Designing a minibinder against a Bifidobacteriaceae protein

The target is the bacterial SCP orthologue domain-containing protein from Bifidobacteriaceae.

Target sequence: MVVILERDIKRGQCAWKAWCESANKAFNNGEEAIQITSDILNISPIDEALAVRYSLYLLENKVPGCAVEVRVAPFGAVKILEGPASDPHNLTPPDVIELDPQVWLRISCGITSWQQEKQCGHISAIGERDDLSDILPLDINL

Starting binder sequence: SSDEERMRRIEELFRKYDIDAVAKELEFEEQARMMRSYMKAGRFDLALRLLEVMVMEYEELNQ

The two are predicted to dock like this:
Amino acid sequence: MVVILERDIKRGQCAWKAWCESANKAFNNGEEAIQITSDILNISPIDEALAVRYSLYLLENKVPGCAVEVRVAPFGAVKILEGPASDPHNLTPPDVIELDPQVWLRISCGITSWQQEKQCGHISAIGERDDLSDILPLDINL
Amino acid sequence: SSDEERMRRIEELFRKYDIDAVAKELEFEEQARMMRSYMKAGRFDLALRLLEVMVMEYEELNQ
Repeated sequence: MVVILERDIKRGQCAWKAWCESANKAFNNGEEAIQITSDILNISPIDEALAVRYSLYLLENKVPGCAVEVRVAPFGAVKILEGPASDPHNLTPPDVIELDPQVWLRISCGITSWQQEKQCGHISAIGERDDLSDILPLDINL
Repeated sequence: SSDEERMRRIEELFRKYDIDAVAKELEFEEQARMMRSYMKAGRFDLALRLLEVMVMEYEELNQ
């Protein structure tokens, strides 16, 4: 089960990079980082979905595993991080992190931090592995 | 309500498109399953958002 189709990887990369570049430009022009959304950036729903899916694909490759499910509803979800050795068949349900597309995209490109979004109540997390700040933002040059 | 408007829009799109055939052409069967799961859970906001993107992708592919 894949978060992004192979035929869409290049489109997704372009969409995510464009989202990040537009967000950085808006921030540098005086927009508050926490307020930056696809609507403000005039980015289409298709490109938003592709950007989400591609950035989740990057996350999955960076920290592969099945211990935590990161859901960016409605566009996609990935399972990441290694589970405990005592559950070698992944029978225990993963911890769940859920955040909106704009929240995920801001964090993914470094416009906002995990802590900023969490303090604003934008991150829903159930379980002990509820902080991804050590592995974010993603590398825009990948 | 806001959800009633979303449900009406979802019904309109299901009438206009064969959503299962659209999903199959786009290889988005998983997204279609997710969309229907959101509807079943009463998350019509998420279902509609995903459905609209699927329809937009379909229209672009067939342009």

Every structure and every effect on binding described here is predicted by computation, and none is measured.

Round 1. We begin with L26→E + F28→Y + L50→F in the binder, and predicted affinity falls sharply. Position 26 loses its backbone hydrogen bond to target R7, while position 28 trades packing against target L5 for a hydrogen bond to R7. F50 still rests on target P74, but the binder's E30 and E57 lose their packing with target M1 and I46. We cannot divide the blame among three replacements, and the starting sequence remains the working design.

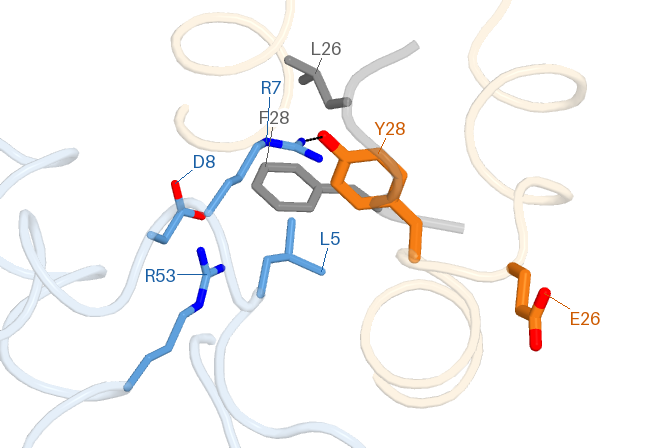
F28→Y and L26→E near target L5, R7, D8 and R53, with old side chains in gray, new ones in orange and target residues in blue. In every panel, a dashed line is a polar contact in that particular model; the description keeps to bonds found in a majority of the models.

Round 2. Y38→K + R49→L + E60→I is predicted to destabilize the complex severely. No reliable binding arrangement emerges, so we can only look at what is removed. Binder Y38 lies against target P74 and binder E60 against target I46, while binder R49 forms a salt bridge with target E48 and touches target P74, F75 and P101. Leucine cannot supply that charge, which is one possible cause.

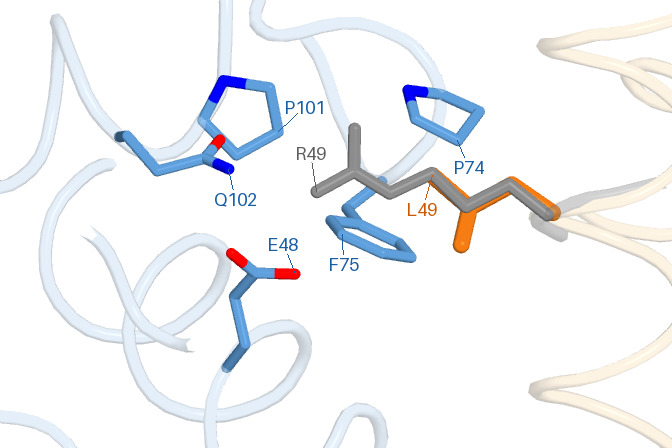
R49→L, overlaid on the earlier design's pose, with target E48, P74, F75 and P101.

Round 3. With F28→Y + R49→Y, the modelled interface deteriorates. Y28 stays against target L5 and adds a hydrogen bond to target D8. Y49 keeps target P74 and F75, but loses P101 and offers target E48 a neutral hydrogen bond in place of a salt bridge. The missing charge pair may matter, though either tyrosine could be responsible. Neither is kept.

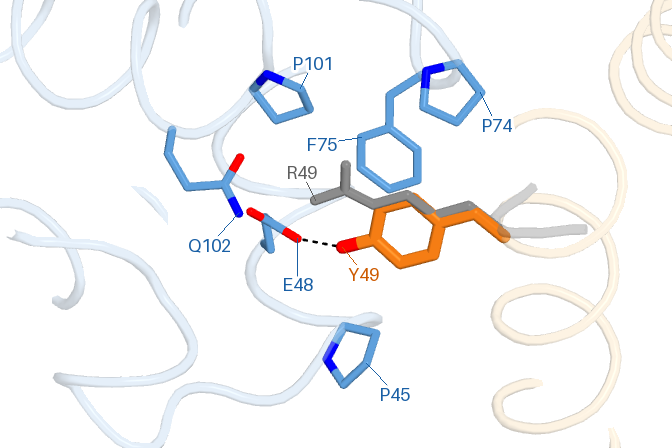
R49→Y beside target E48, P74, F75 and P101.

Round 4. Now take R49→F alone: predicted affinity drops steeply. The binder can no longer be placed with confidence, and this time a single replacement accounts for it. Phenylalanine has a nonpolar surface for the target's rings but nothing polar for target E48. Together with the leucine and tyrosine variants, this suggests that the site favors arginine's combination of a long chain and a positive tip. R49 stays.

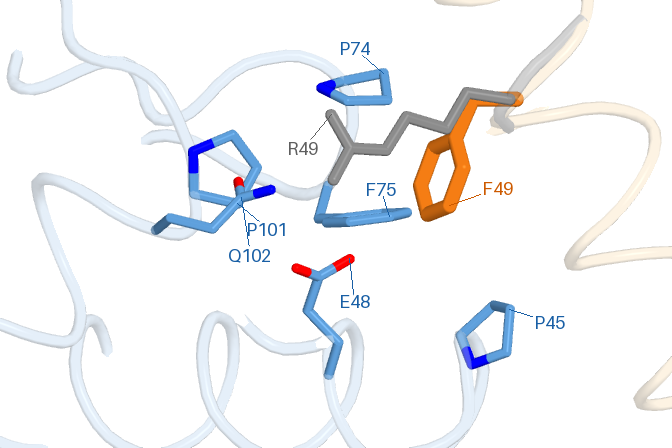
R49→F, superimposed on the earlier design's pose, among target P45, E48, P74, F75 and P101.

Round 5. Next comes M34→F + Y38→W, and the modelled interface improves. Tyrosine at 38 touches only target P74, whereas the larger tryptophan also reaches A73 in the same target loop. Position 34 has no consistent target contact before or after. Broader nonpolar coverage of the loop is a plausible explanation, but an indirect contribution from F34 is possible too. Both replacements enter the working design.

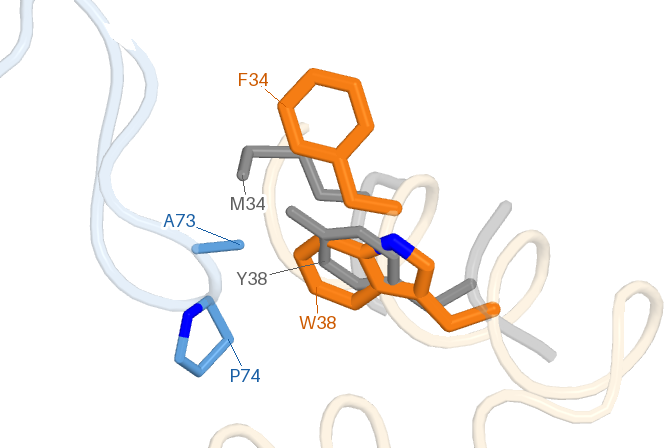
Y38→W and M34→F with target A73 and P74.

Round 6. L46→D, on its own, is predicted to destabilize the complex. Leucine sits against target A73 and P74, which aspartate only grazes. Binder R43 gains a salt bridge to target E98 and binder F28 reaches target R53, but binder R49 leaves target F75 and binder M56 leaves target P45. In this setting, the lost nonpolar packing seems to outweigh the gains, and the working design is unchanged.

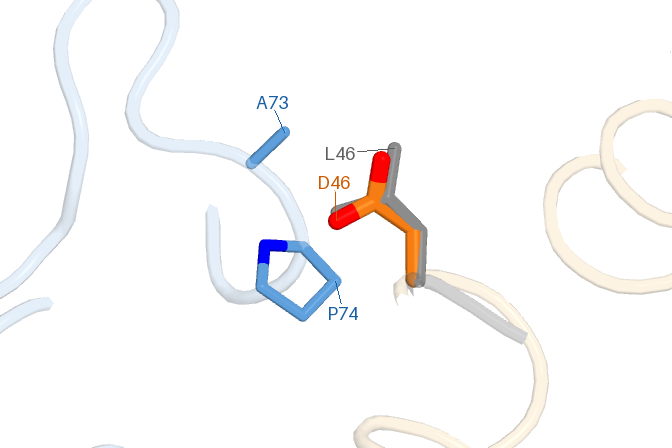
L46→D next to target A73 and P74.

Round 7. When we make F28→M, predicted affinity rises. The phenylalanine lies against target L5, while the methionine makes only glancing contact with target R53. These contacts do not explain the gain. A flexible side chain may simply be easier to accommodate here than a ring, but that is conjecture. M28 is carried forward.

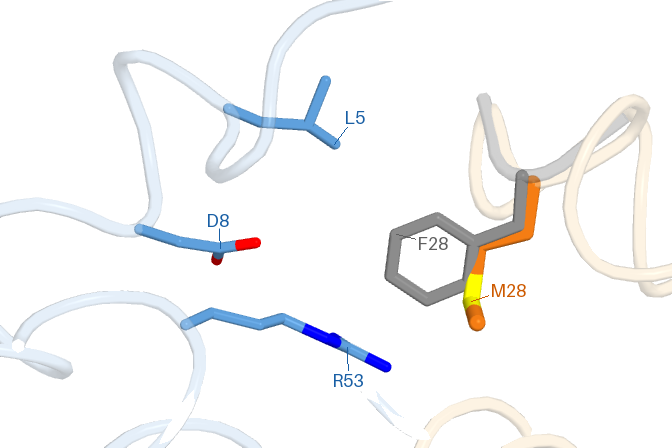
F28→M with target L5, D8 and R53.

Round 8. A23→V + W38→Y + L46→D is predicted to stabilize the complex. The restored Y38 covers target A73 and P74 and hydrogen-bonds to the P74 backbone. D46 touches target P74 but not A73, and position 23 remains without a steady partner. Binder F34 now meets target G76 and A77, and binder R43 pairs with target E98. In exchange, binder R49 gives up target F75 and P101, and binder L50 gives up P74. Notice that L46→D was unfavorable in round 6, so either its effect depends on its surroundings or the other replacements outweigh it. All three join the working design.

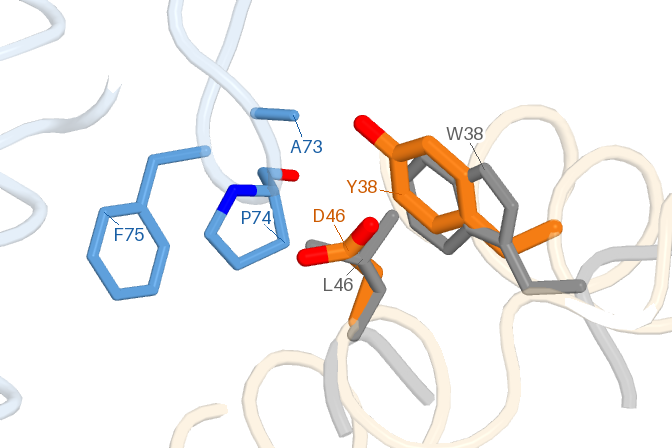
W38→Y and L46→D beside target A73, P74 and F75.

Round 9. After L26→W + Y38→K + V53→F, the modelled interface deteriorates badly. There is no dependable pose to inspect. In the working design, V53 nestles among target P45, I46 and F75, where phenylalanine may be too bulky. Lysine also removes the ring covering target A73 and P74, and tryptophan might disturb the backbone hydrogen bond to target R7. We set the variant aside.

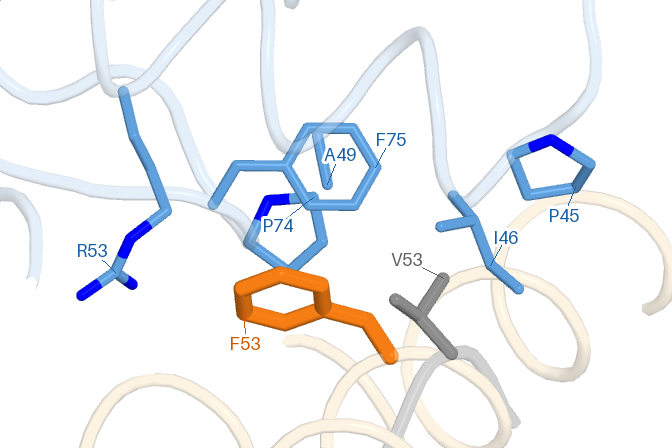
V53→F among target P45, I46, A49 and F75.

Round 10. The pair L26→E + D46→Y makes predicted affinity fall. E26 preserves the backbone hydrogen bond to target R7, and Y46 reaches both target A73 and P74. Binder Q31 also gains a hydrogen bond to target R53, and binder R49 regains target F75. However, binder Y38 loses A73 and its hydrogen bond to P74, and binder F34 loses target A77. Perhaps a large residue at 46 displaces its neighbors from the loop. Neither replacement is retained.

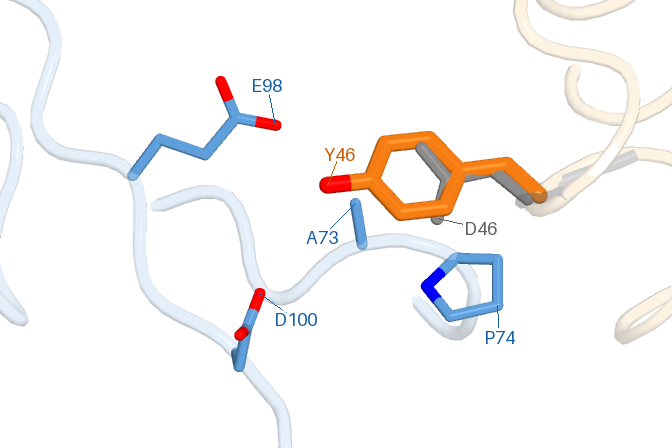
D46→Y near target A73, P74, E98 and D100.

Round 11. R9→Q + A41→E + D45→G leaves predicted affinity essentially unchanged. None of these positions holds a lasting contact with the target in either version, which fits the result. Binder R49 does exchange its salt bridge to target E48 for packing against target P45, so that bridge alone may not explain arginine's value. We continue with the same working design.

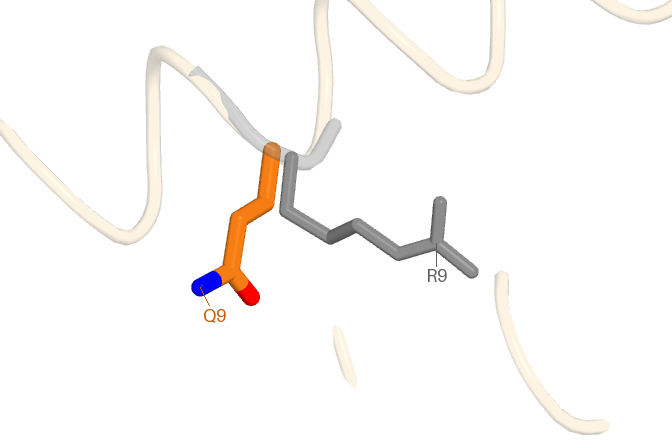
R9→Q, with no target residue near enough to be drawn.

Round 12. For D46→L + M56→E, the prediction is a strongly destabilized complex. Methionine lies against target P45 and I46, while glutamate keeps only I46 and brings a charge to a nonpolar patch. L46 covers target A73 and P74, and other contacts appear, including a salt bridge from binder E57 to target R11. Yet binder Y38 and F34 suffer the same losses as in round 10. Either replacement could be costly, and both are dropped.

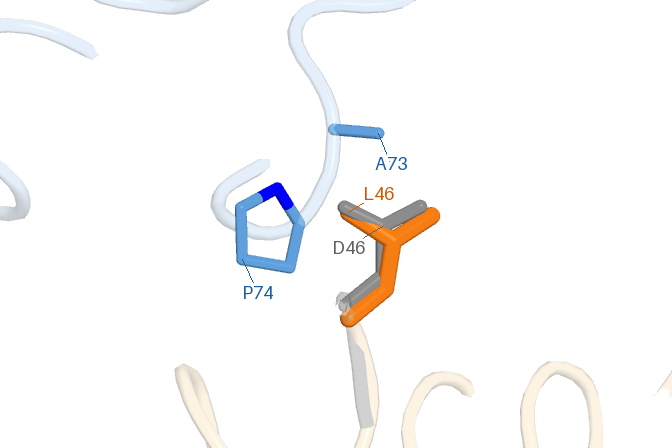
D46→L alongside target A73 and P74.

Round 13. With E59→D, the modelled interface holds about steady. The side chain shortens, keeps its charge and has no regular target partner at either length. Elsewhere, binder R49 picks up target F75 while binder E60 loses its salt bridge to target R11, apparently with little net effect. The working design keeps E59.

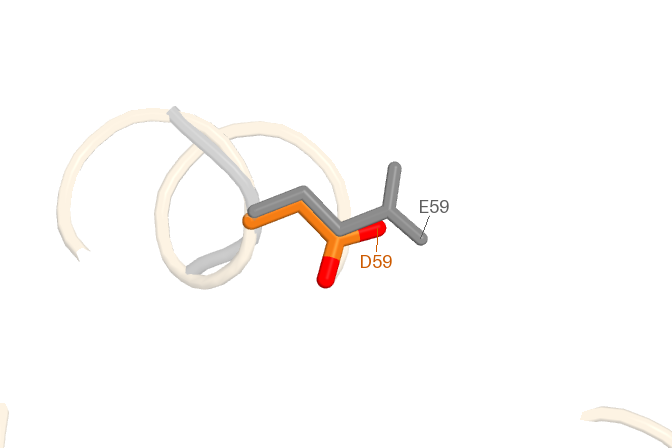
E59→D, with no target residue within drawing distance.

Round 14. We turn to E27→V + R49→F + V53→A, and predicted affinity plunges. The computation finds no convincing placement for the binder. Two salt bridges become impossible, those from binder E27 to target R7 and from binder R49 to target E48, and alanine offers less surface to target P45, I46 and F75. R49→F was very damaging alone in round 4, so we learn little about the other two. Nothing is carried forward.

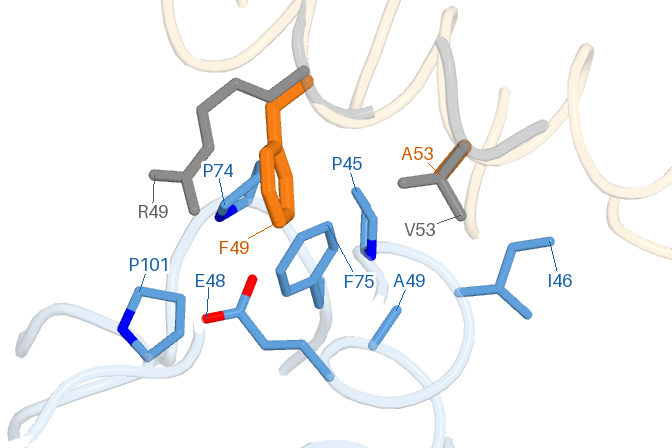
R49→F and V53→A, overlaid on the earlier design's pose, with target P45, I46, E48, P74 and F75.

Round 15. D45→G by itself makes no appreciable difference to predicted affinity. Neither residue engages the target consistently, as in round 11. Other contacts reshuffle: binder L50 takes over target P74 from binder D46, binder R49 reaches target F75, and binder E60 moves from target R11 to I46. These exchanges seem to balance, and D45 stays.

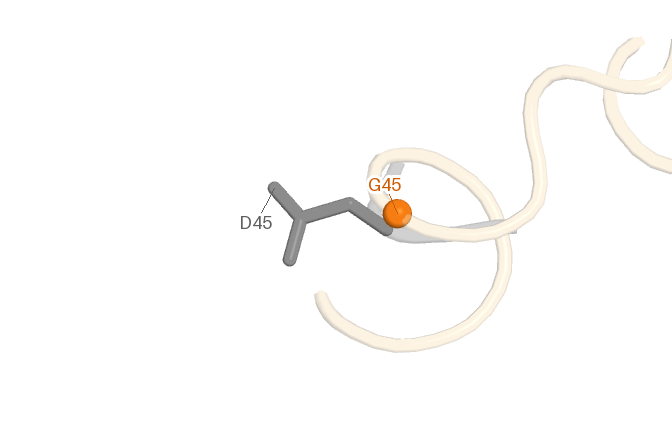
D45→G, with no target residue close enough to show.

Round 16. Under E30→D + Y38→R + D46→E, the modelled interface deteriorates markedly. Where E30 rests on target M1, the shorter D30 only brushes target M1 and V2. R38 keeps none of tyrosine's contacts, and binder F34 shifts from target G76 and A77 to A73 and P74. The longer E46 brings its negative charge close to target E98, whose salt bridge with binder R43 disappears. Repulsion and the loss of the ring are both reasonable suspects, and the working design stands.

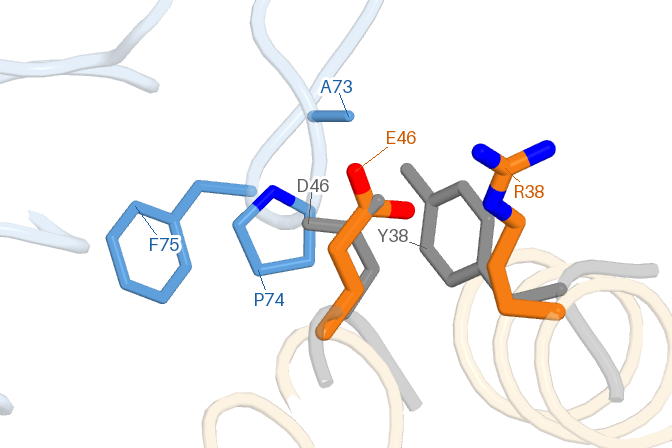
Y38→R and D46→E near target A73, P74 and F75.

Round 17. E27→I + R43→H + D46→F is predicted to destabilize the complex greatly. I27 touches target L5 instead of pairing with target R7, and H43 loses the pairing with target E98. F46 covers target A73 and P74, but once more binder Y38 loses A73 and its hydrogen bond, and binder F34 loses target A77. The added packing apparently cannot repay these losses, so we keep none of the three.

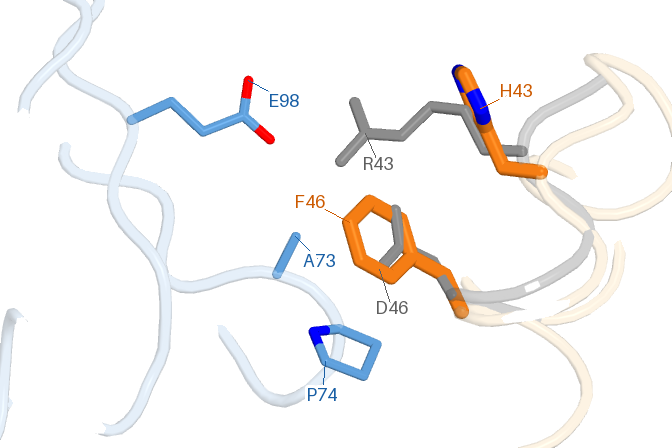
D46→F and R43→H with target A73, P74 and E98.

Round 18. With E30→D + Y38→F + D46→L, predicted affinity falls a long way. The pose is too uncertain for us to read new contacts. Phenylalanine lacks the hydroxyl that tyrosine can offer to the backbone of target P74, leucine at 46 accompanied the loss of that bond in round 12, and D30 may again fall short of target M1. Their separate effects are unresolved, and the variant is not adopted.

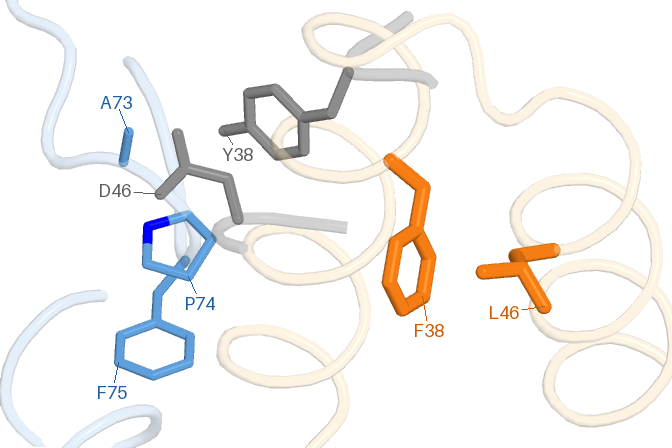
Y38→F and D46→L, superimposed on the earlier design's pose, beside target A73, P74 and F75.

The best design overall is the working design from round 8, which differs from the start by A23→V + F28→M + M34→F + L46→D. Its predicted affinity is far higher than that of the starting binder, and its interface is modelled with confidence.

Final binder sequence: SSDEERMRRIEELFRKYDIDAVVKELEMEEQARFMRSYMKAGRFDDALRLLEVMVMEYEELNQ

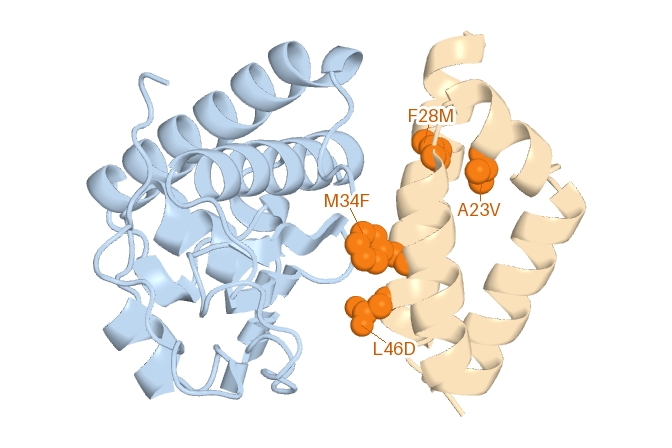
The whole final complex, with the target in pale blue, the binder in pale orange and the side chains that differ from the start as orange spheres.

So what does this target want? Along its loop and strand from A73 to A77, the predictions favor aromatic binder residues: tyrosine at 38, which packs and hydrogen-bonds to the backbone, with phenylalanine at 34 beside it. They favor arginine at binder position 49, facing target E48 and P74. At target P45, I46 and F75, the favored design presents the moderately sized nonpolar residues V53 and M56, although these were only changed alongside other positions.

Around that core, the modelled interface pairs opposite charges: binder E27, E57 and E60 with target R7, R53 and R11 respectively, and binder R43 with target E98. Methionine is preferred to phenylalanine at binder position 28, for reasons the contacts leave open, while binder positions 9, 41, 45 and 59 tolerate the replacements tried.

The predictions argue most directly against giving up binder R49. From combined replacements, they also disfavor positive residues at binder position 38, a negative one at 56, and removing the charges at 27 and 43. Binder position 46 calls for attention to context. Leucine beats aspartate beside W38 and F28, but once Y38 makes its hydrogen bond, every variant with a larger residue at 46 fares worse. A new contact there should be weighed against what the neighboring residues lose.